The target was a bacterial MIP18 family-like domain-containing protein.

Target sequence: MRTELNEVEKRVVEELKKVKDPETGSDIVSLGLVYGMTIEGSYAEIWVSFARRLNVCPFCKAIGWTMIDKITRDIVARLEAMGFRRIKVVESINPSIAYYGGEEEG

Starting nanobody, numbered sequentially along the chain: EVQLVESGGGLVQAGGSLRLSCAASGSIFSDRRRGWYRQAPGKQRVVVASIDSGGNIYYSNSVKGRFTISRDNAKNTVYLQMNSLKPEDTAVYYCWLILEDLKIYWGQGTQVTVSS

Predicted complex (target, then binder):
Amino acid sequence: MRTELNEVEKRVVEELKKVKDPETGSDIVSLGLVYGMTIEGSYAEIWVSFARRLNVCPFCKAIGWTMIDKITRDIVARLEAMGFRRIKVVESINPSIAYYGGEEEG
Amino acid sequence: EVQLVESGGGLVQAGGSLRLSCAASGSIFSDRRRGWYRQAPGKQRVVVASIDSGGNIYYSNSVKGRFTISRDNAKNTVYLQMNSLKPEDTAVYYCWLILEDLKIYWGQGTQVTVSS
Repeated sequence: MRTELNEVEKRVVEELKKVKDPETGSDIVSLGLVYGMTIEGSYAEIWVSFARRLNVCPFCKAIGWTMIDKITRDIVARLEAMGFRRIKVVESINPSIAYYGGEEEG
Repeated sequence: EVQLVESGGGLVQAGGSLRLSCAASGSIFSDRRRGWYRQAPGKQRVVVASIDSGGNIYYSNSVKGRFTISRDNAKNTVYLQMNSLKPEDTAVYYCWLILEDLKIYWGQGTQVTVSS
């Protein structure tokens, strides 16, 4: 039995494919940095594998925080442009770690 | 369509144990990661434990040493053994599953209530 994304979920994946890792130039979906998503109405929660990428690329550790911030901002901007009103970007290994939308209220 | 069904919840006295189960139907491919969230009344969902296809396990600090996550791939089921339960563990426990399509699938939840 197969599972299929609904139309909104497909659109989100296509937008995430436009987000580039600033170091490599490759998109974050192809790089495996997007681990999962939950979409509920105007709420989007994106699980990302930032910690694991830093661990497997030791020479990138010194600039890893800047890269995480740039990617996170791009994700959020694109989801806001799609009309999402509540957005979380969280670490896939520990989703209690938020890169965006944690306990901060706008 | 992938469906997740939790079972094993209930009412238990502090210090007691429960074992939660989460069976998945309709899965065609290996999962990327499976796990448990819980949501206490008036609080946000928080991660409890997770396990990936390679056996790598995560526990939140609040449950380390008390809870054990495991999986039975033949039954397409993930388990959460909960020992030394405390009233603060009272919550609805949701299992979740991430497949290669990047969608996170959620169960409907099972209530765990720990009385003092």

All structures and binding effects here were computed, and would need experiments to confirm them.

## Mutant 1: Arg32Tyr

The binder's Arg32, in CDR1, lay against the target's Tyr35 and hydrogen-bonded with it through both side chain and backbone. The binder bearing Arg32Tyr was predicted to fall far short of the incumbent, at this point the starting design. The mutant could not be placed reliably on the target. A rigid ring probably could not reproduce arginine's long reach to the target's backbone.

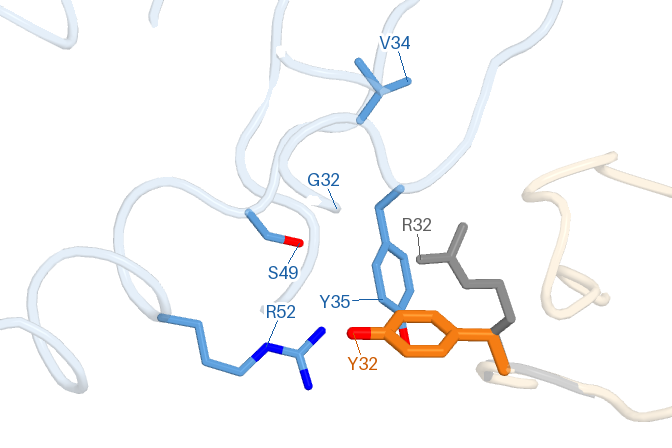
Arg32Tyr laid onto the earlier pose near the target's Val34 and Tyr35, with the old side chain gray, the new one orange and target residues blue. Only one of the repeated predictions is pictured each time, with dashes for its possible hydrogen bonds; the text follows the consensus of the predictions, so the two can differ.

## Mutant 2: Arg33Tyr

The next CDR1 residue, Arg33, also rested against the target's Tyr35. The Arg33Tyr variant's predicted binding was far below the incumbent's. No dependable pose emerged, so the cause was uncertain, but a flexible side chain may have fitted beside Tyr35 more easily than a second ring.

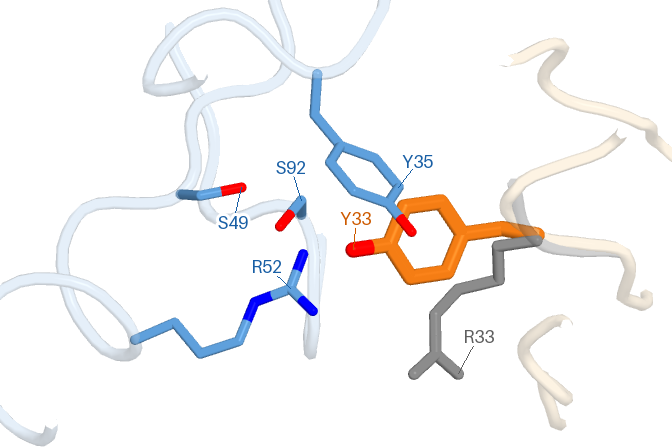
Arg33Tyr laid onto the earlier pose, with the target's Tyr35, Ser49, Arg52 and Ser92.

## Mutant 3: Phe29Tyr

Phe29, in CDR1, only grazed the target's Arg2. In the modelled complex, the Phe29Tyr variant bound about as favorably as the incumbent. The tyrosine brushed the target's Met1 instead, and the binder's Glu1 gained a backbone hydrogen bond to the target's Glu4. An extra hydroxyl at the rim of the interface apparently mattered little, and Phe29 stayed.

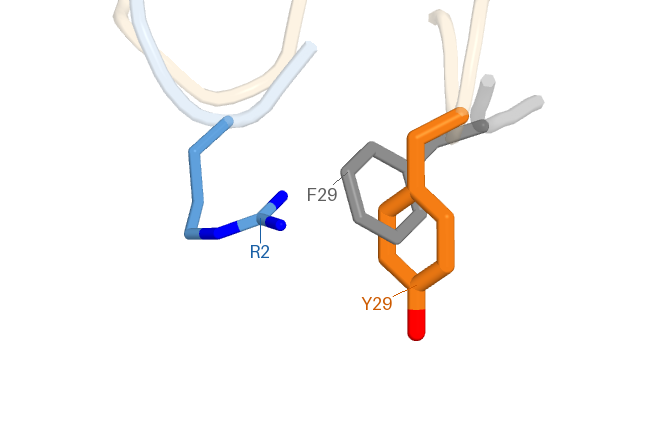
Phe29Tyr beside the target's Arg2.

## Mutant 4: Lys103Gln

Lys103, in CDR3, lay against the target's Leu5 and formed a salt bridge with its Glu9. Lys103Gln was expected to weaken the complex severely. The mutant had no trustworthy pose. Glutamine can hydrogen-bond but is shorter and uncharged, so losing the pairing with Glu9 was the likely cause.

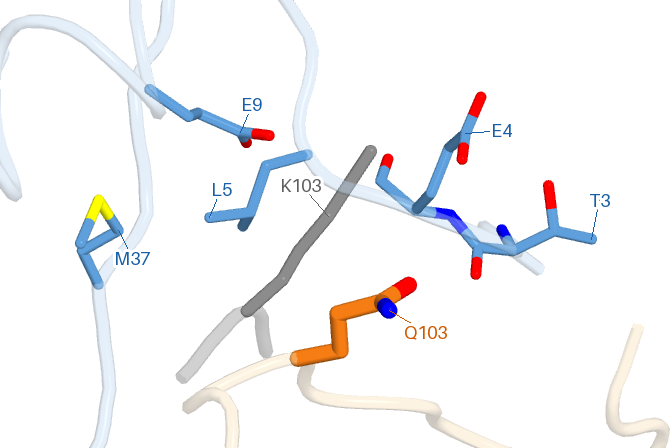
Lys103Gln with the target's Glu4, Leu5 and Glu9.

## Mutant 5: Tyr58Ala

Tyr58, in CDR2, covered the target's loop residues Ile93 and Asn94 and hydrogen-bonded to the latter. Tyr58Ala was predicted to bind more loosely than the incumbent. Its position on the target was uncertain. Alanine removed the ring and the hydroxyl together, so this mutant alone could not show which had mattered.

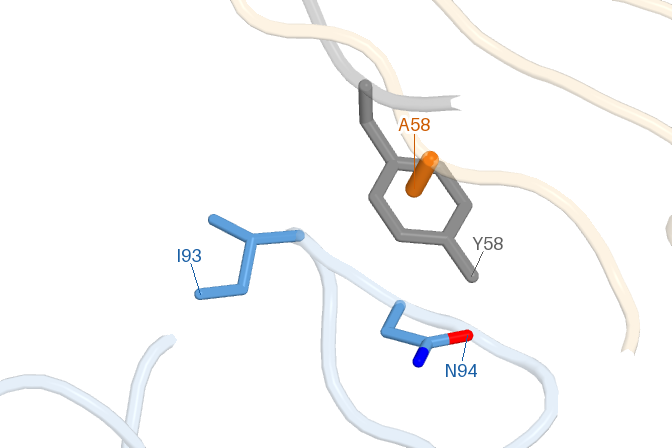
Tyr58Ala opposite the target's Ile93 and Asn94.

## Mutant 6: Tyr58Phe

Tyr58Phe kept the ring that met the target's Ile93 and Asn94 and removed only the hydroxyl. The predicted result was an improvement in binding, and this mutant became the incumbent. Phe58 still touched both residues, without the hydrogen bond. The ring therefore seemed to be the useful part. A polar group must give up water to enter an interface, and this hydroxyl's bond may not have repaid that cost.

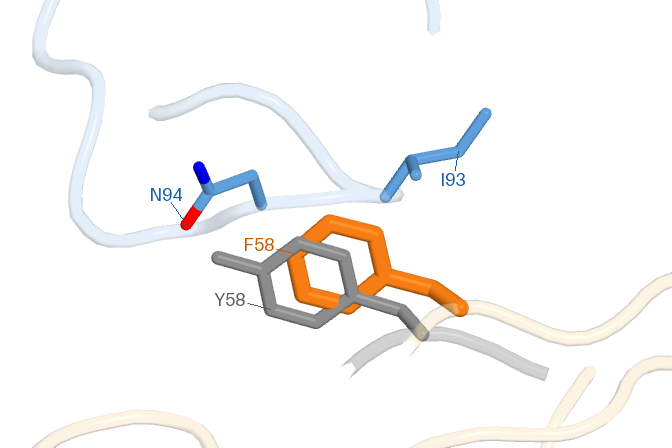
Tyr58Phe with the target's Ile93 and Asn94.

## Mutant 7: Ile104Asn

Ile104, in CDR3, nestled against the target's Gly36, Met37 and Trp47, and its backbone hydrogen-bonded to that of Met37. The binder bearing Ile104Asn was predicted to underperform the Tyr58Phe incumbent by a wide margin. Asn104 kept only the Trp47 contact, and the binder's Arg32 lost its backbone hydrogen bond to the target's Tyr35. A polar amide probably suited this nonpolar patch poorly. The loss of the Met37 bond suggested that the side chain had also helped to hold the backbone in place.

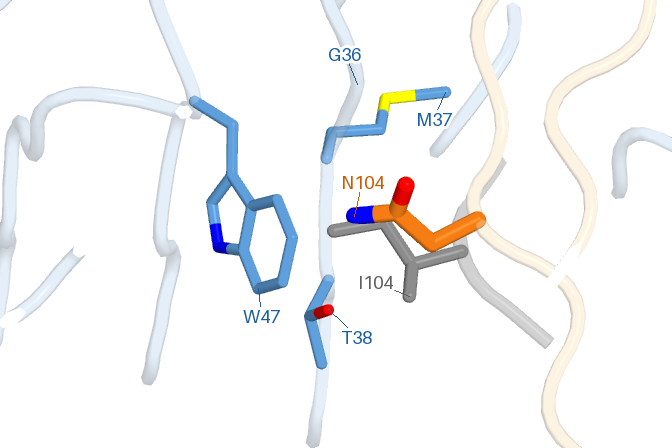
Ile104Asn with the target's Gly36, Met37, Thr38 and Trp47.

## Mutant 8: Ile98Trp

Ile98, in CDR3, touched two aromatic residues of the target, Tyr35 and Trp47. The Ile98Trp variant's computed binding lagged far behind the incumbent's. No reliable arrangement of the complex was found. Tryptophan is also hydrophobic, but its broad, flat ring was probably the wrong shape for the space isoleucine had filled.

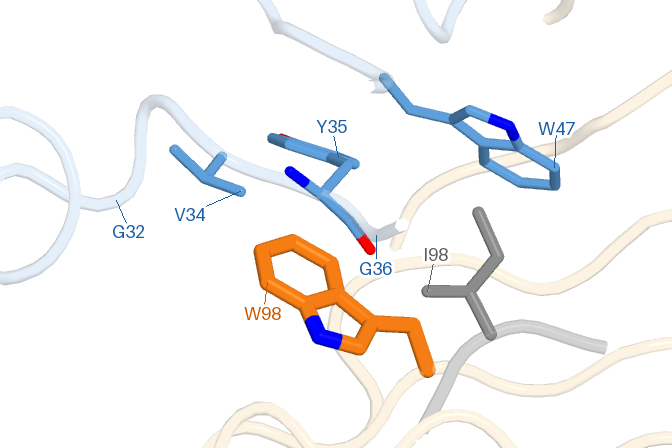
Ile98Trp with the target's Tyr35, Gly36 and Trp47.

## Mutant 9: Phe58Met

The incumbent's Phe58 leaned on the target's Ile93 and Asn94. In the modelled complex, the Phe58Met variant bound less favorably than the incumbent. Met58 reached the same two residues, so the contacts alone did not explain the drop. Taken with the alanine mutant, it suggested that this loop preferred a flat, rigid ring to a small or flexible side chain.

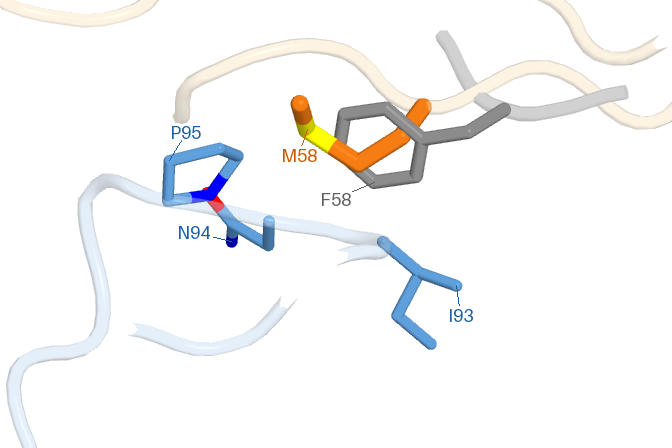
Phe58Met with the target's Ile93, Asn94 and Pro95.

## Mutant 10: Arg32Tyr with Phe58 in place

In the incumbent, Arg32 kept its contacts with the target's Tyr35 and also hydrogen-bonded to the backbone of its Val34. Here Arg32Tyr was expected to weaken the complex greatly. Once more the mutant lacked a credible pose. The change in CDR2 had apparently done nothing to make the arginine's hydrogen bonds dispensable.

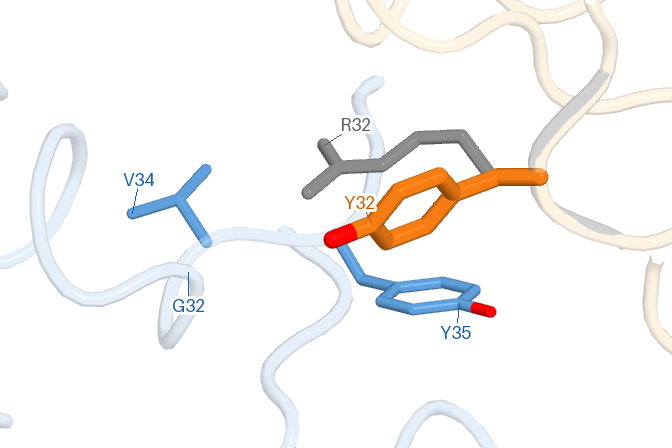
Arg32Tyr laid onto the earlier pose, with the target's Gly32, Val34 and Tyr35.

## Mutant 11: Asp101Pro

Asp101, in CDR3, sat against the target's Leu5. Asp101Pro was predicted to give a looser complex than the incumbent. The binder adopted a different pose, in which Pro101 met the target's Gly32 and Tyr35. Proline restricts the backbone and lacks an amide hydrogen, so it may have reshaped the loop. This said little about the value of the aspartate's charge.

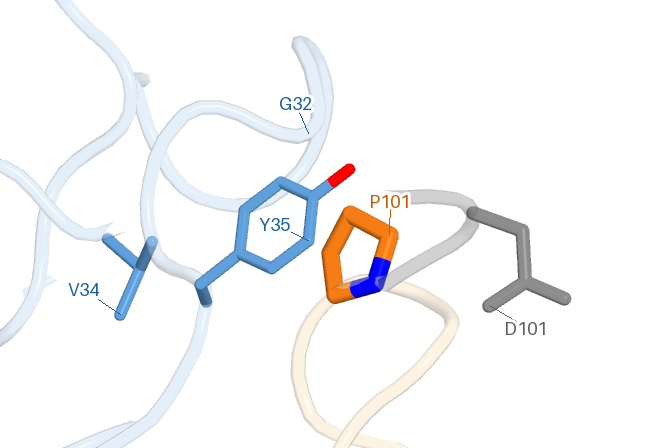
Asp101Pro, with the old binder laid onto the new pose, near the target's Gly32, Val34 and Tyr35.

## Mutant 12: Arg32Asn

Arg32Asn put a short polar side chain where arginine had reached the backbone of the target's Val34 and Tyr35. The predicted consequence was a large loss of binding. Asn32 made no lasting contact with the target, although the binder's Leu102 picked up one with Val34. Neither tyrosine nor asparagine had stood in for arginine, which suggested that its length and its hydrogen-bond donors were needed together.

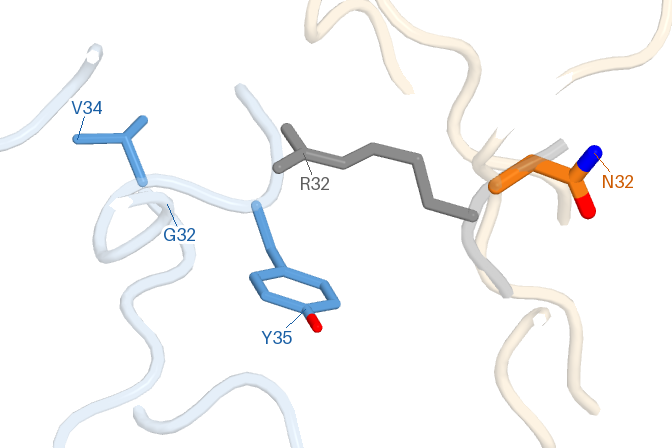
Arg32Asn with the target's Gly32, Val34 and Tyr35.

## Mutant 13: Leu102Arg

In the incumbent, Leu102 of CDR3 held the target only through a hydrogen bond between its backbone and that of Met37. The binder bearing Leu102Arg was predicted to do much worse than the incumbent. It could not be positioned with any certainty. Leucine had touched the target's Val34 in the starting design, so arginine probably brought a charge into nonpolar surroundings.

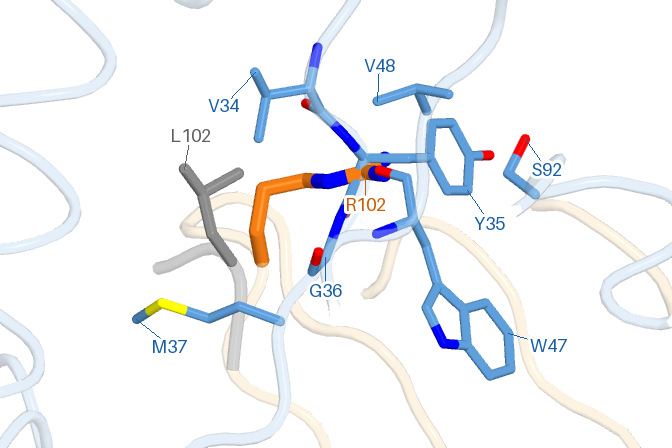
Leu102Arg laid onto the earlier pose, with the target's Val34, Tyr35, Gly36 and Met37.

## Mutant 14: Ile98Phe

Ile98Phe placed an aromatic ring where isoleucine had met the target's Tyr35 and Trp47. The variant's predicted binding was weaker than the incumbent's. Phe98 kept both contacts and added the target's Gly36, but the binder's Arg32 lost its hydrogen bonds to Tyr35, and Arg33 lost touch with that residue. These arginines turned to the target's Gly32 and Ile93, respectively, while the binder's Arg45 formed a salt bridge with the target's Glu45. The ring seemed to have displaced CDR1, at a cost the new contacts did not cover.

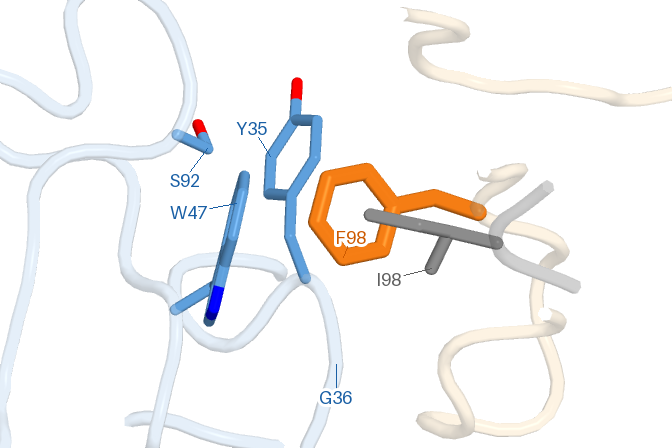
Ile98Phe with the target's Tyr35, Gly36, Trp47 and Ser92.

## Mutant 15: Tyr105Thr

Tyr105, in CDR3, had no persistent contact with the target. In the modelled complex, the Tyr105Thr variant bound less favorably than the incumbent. Thr105 made no such contact either. Elsewhere, the binder's Leu102 gained the target's Val34, and its Arg33 lost the target's Tyr35. The contacts gave no direct explanation, though the tyrosine may have supported the loop's shape.

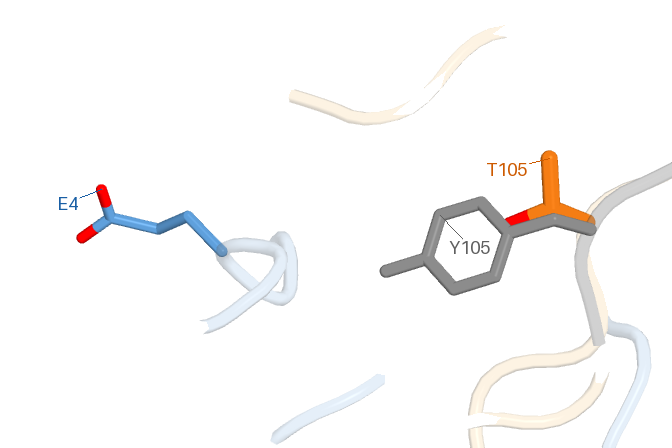
Tyr105Thr near the target's Glu4.

## Mutant 16: Leu102Met

Leu102 had its backbone bond to the target's Met37, but its side chain was doing little at the interface. Leu102Met was expected to strengthen the complex, and the mutant became the incumbent, retaining Phe58. Met102 kept the bond and reached the target's Val13, Val34, Tyr35 and Gly36. The binder's Val47 also gained a backbone hydrogen bond to the target's Ser96, and Asp101 gained hydrogen bonds to the target's Thr3 and the backbone of its Glu4. Unbranched and flexible, methionine probably entered a recess that leucine had filled poorly, without the charge that arginine had brought.

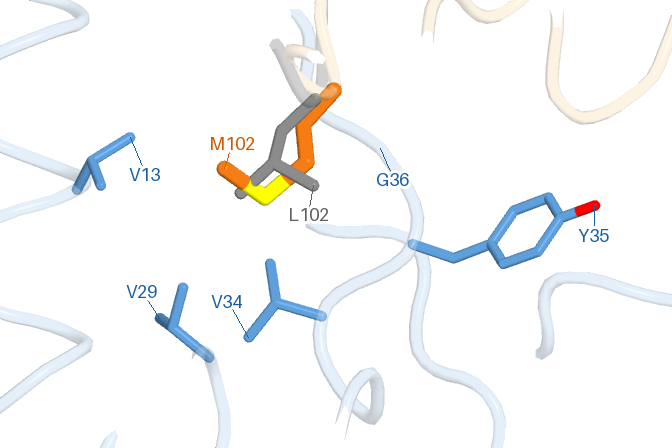
Leu102Met with the target's Val13, Val34, Tyr35 and Gly36.

## Mutant 17: Asp101Asn

Asp101 now touched the target's Thr3 and Leu5, with hydrogen bonds to Thr3 and the Glu4 backbone. Asp101Asn was predicted to bind more tightly than the incumbent and replaced it, carrying Phe58 and Met102 forward. Asn101 stayed against Leu5 and hydrogen-bonded to the Thr3 backbone. The binder's Leu99 gained a contact with Thr3, while its Lys103 and Tyr105 lost theirs with Glu4. Removing a negative charge near the target's Glu4 and Glu9 may have helped, and asparagine did so without proline's constraint on the backbone.

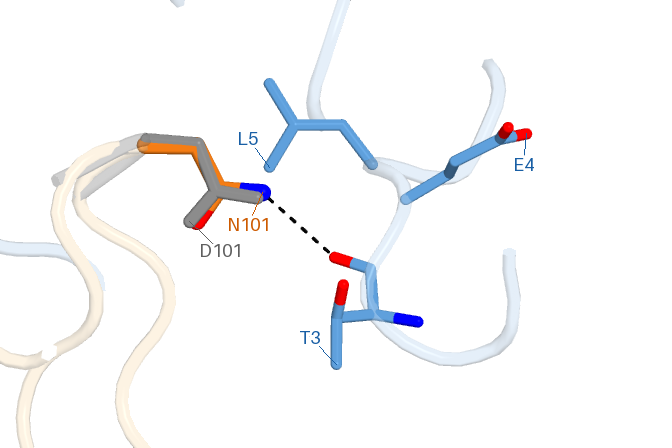
Asp101Asn with the target's Thr3, Glu4 and Leu5.

## Mutant 18: Ile98Leu

Ile98 still bridged the target's Tyr35 and Trp47, and Ile98Leu merely moved the branch point of its side chain. The predicted result was a steep loss of binding relative to the incumbent. Leu98 touched only Tyr35. The binder also lost the Arg33 contact with Tyr35, the Met102 contact with the target's Gly36 and the Val47 bond to the target's Ser96. Since leucine is the same size as isoleucine, the three substitutions here pointed to a need for isoleucine's particular shape.

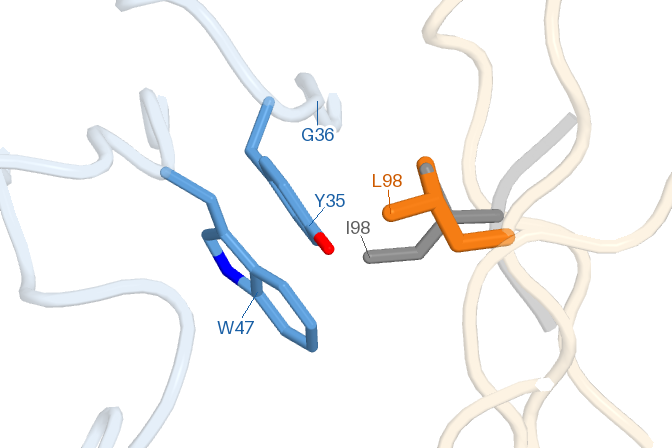
Ile98Leu with the target's Tyr35, Gly36 and Trp47.

## The final design

The best design was Tyr58Phe/Asp101Asn/Leu102Met. It was predicted to bind far better than the starting nanobody, with moderate confidence in the modelled interface.

Final sequence: EVQLVESGGGLVQAGGSLRLSCAASGSIFSDRRRGWYRQAPGKQRVVVASIDSGGNIFYSNSVKGRFTISRDNAKNTVYLQMNSLKPEDTAVYYCWLILENMKIYWGQGTQVTVSS

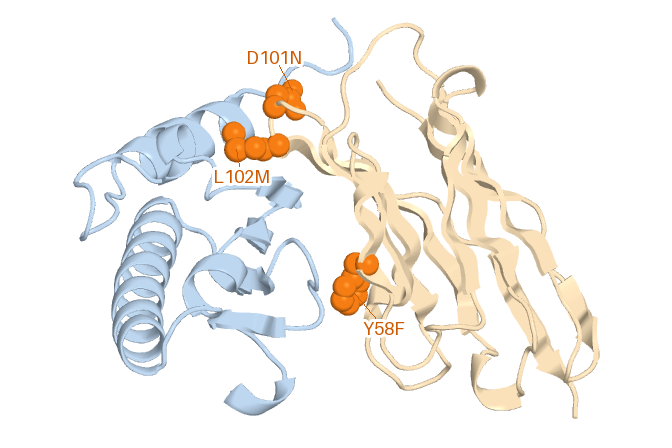
The final complex, with the target pale blue, the binder pale orange and the side chains that differ from the start as orange spheres.

## What the target wanted

The predictions favored a binder centered on the target's Val34 to Thr38 stretch and its Trp47. CDR3 positions 102 and 104 paired with the target's Met37 backbone, and their side chains did best when nonpolar: a flexible methionine at 102 and isoleucine at 104. Isoleucine at 98 spanned the target's Tyr35 and Trp47. The binder's Tyr37, Trp96 and Trp106 also met Trp47, but were never varied.

Around this core, the predictions favored arginines at binder positions 32 and 33 beside the target's Tyr35, and a positive charge at 103 facing its Glu9. They also favored a neutral amide at 101 near the target's acidic N-terminal segment, and a ring without a hydroxyl at 58 against its Ile93 and Asn94.

They argued against polar or charged side chains at 102 and 104, proline at 101, and aromatic rings or even leucine at 98. Trimming Tyr105 was also unfavorable, although it made no steady contribution to the contacts. Only peripheral position 29 took a substitution with little predicted effect.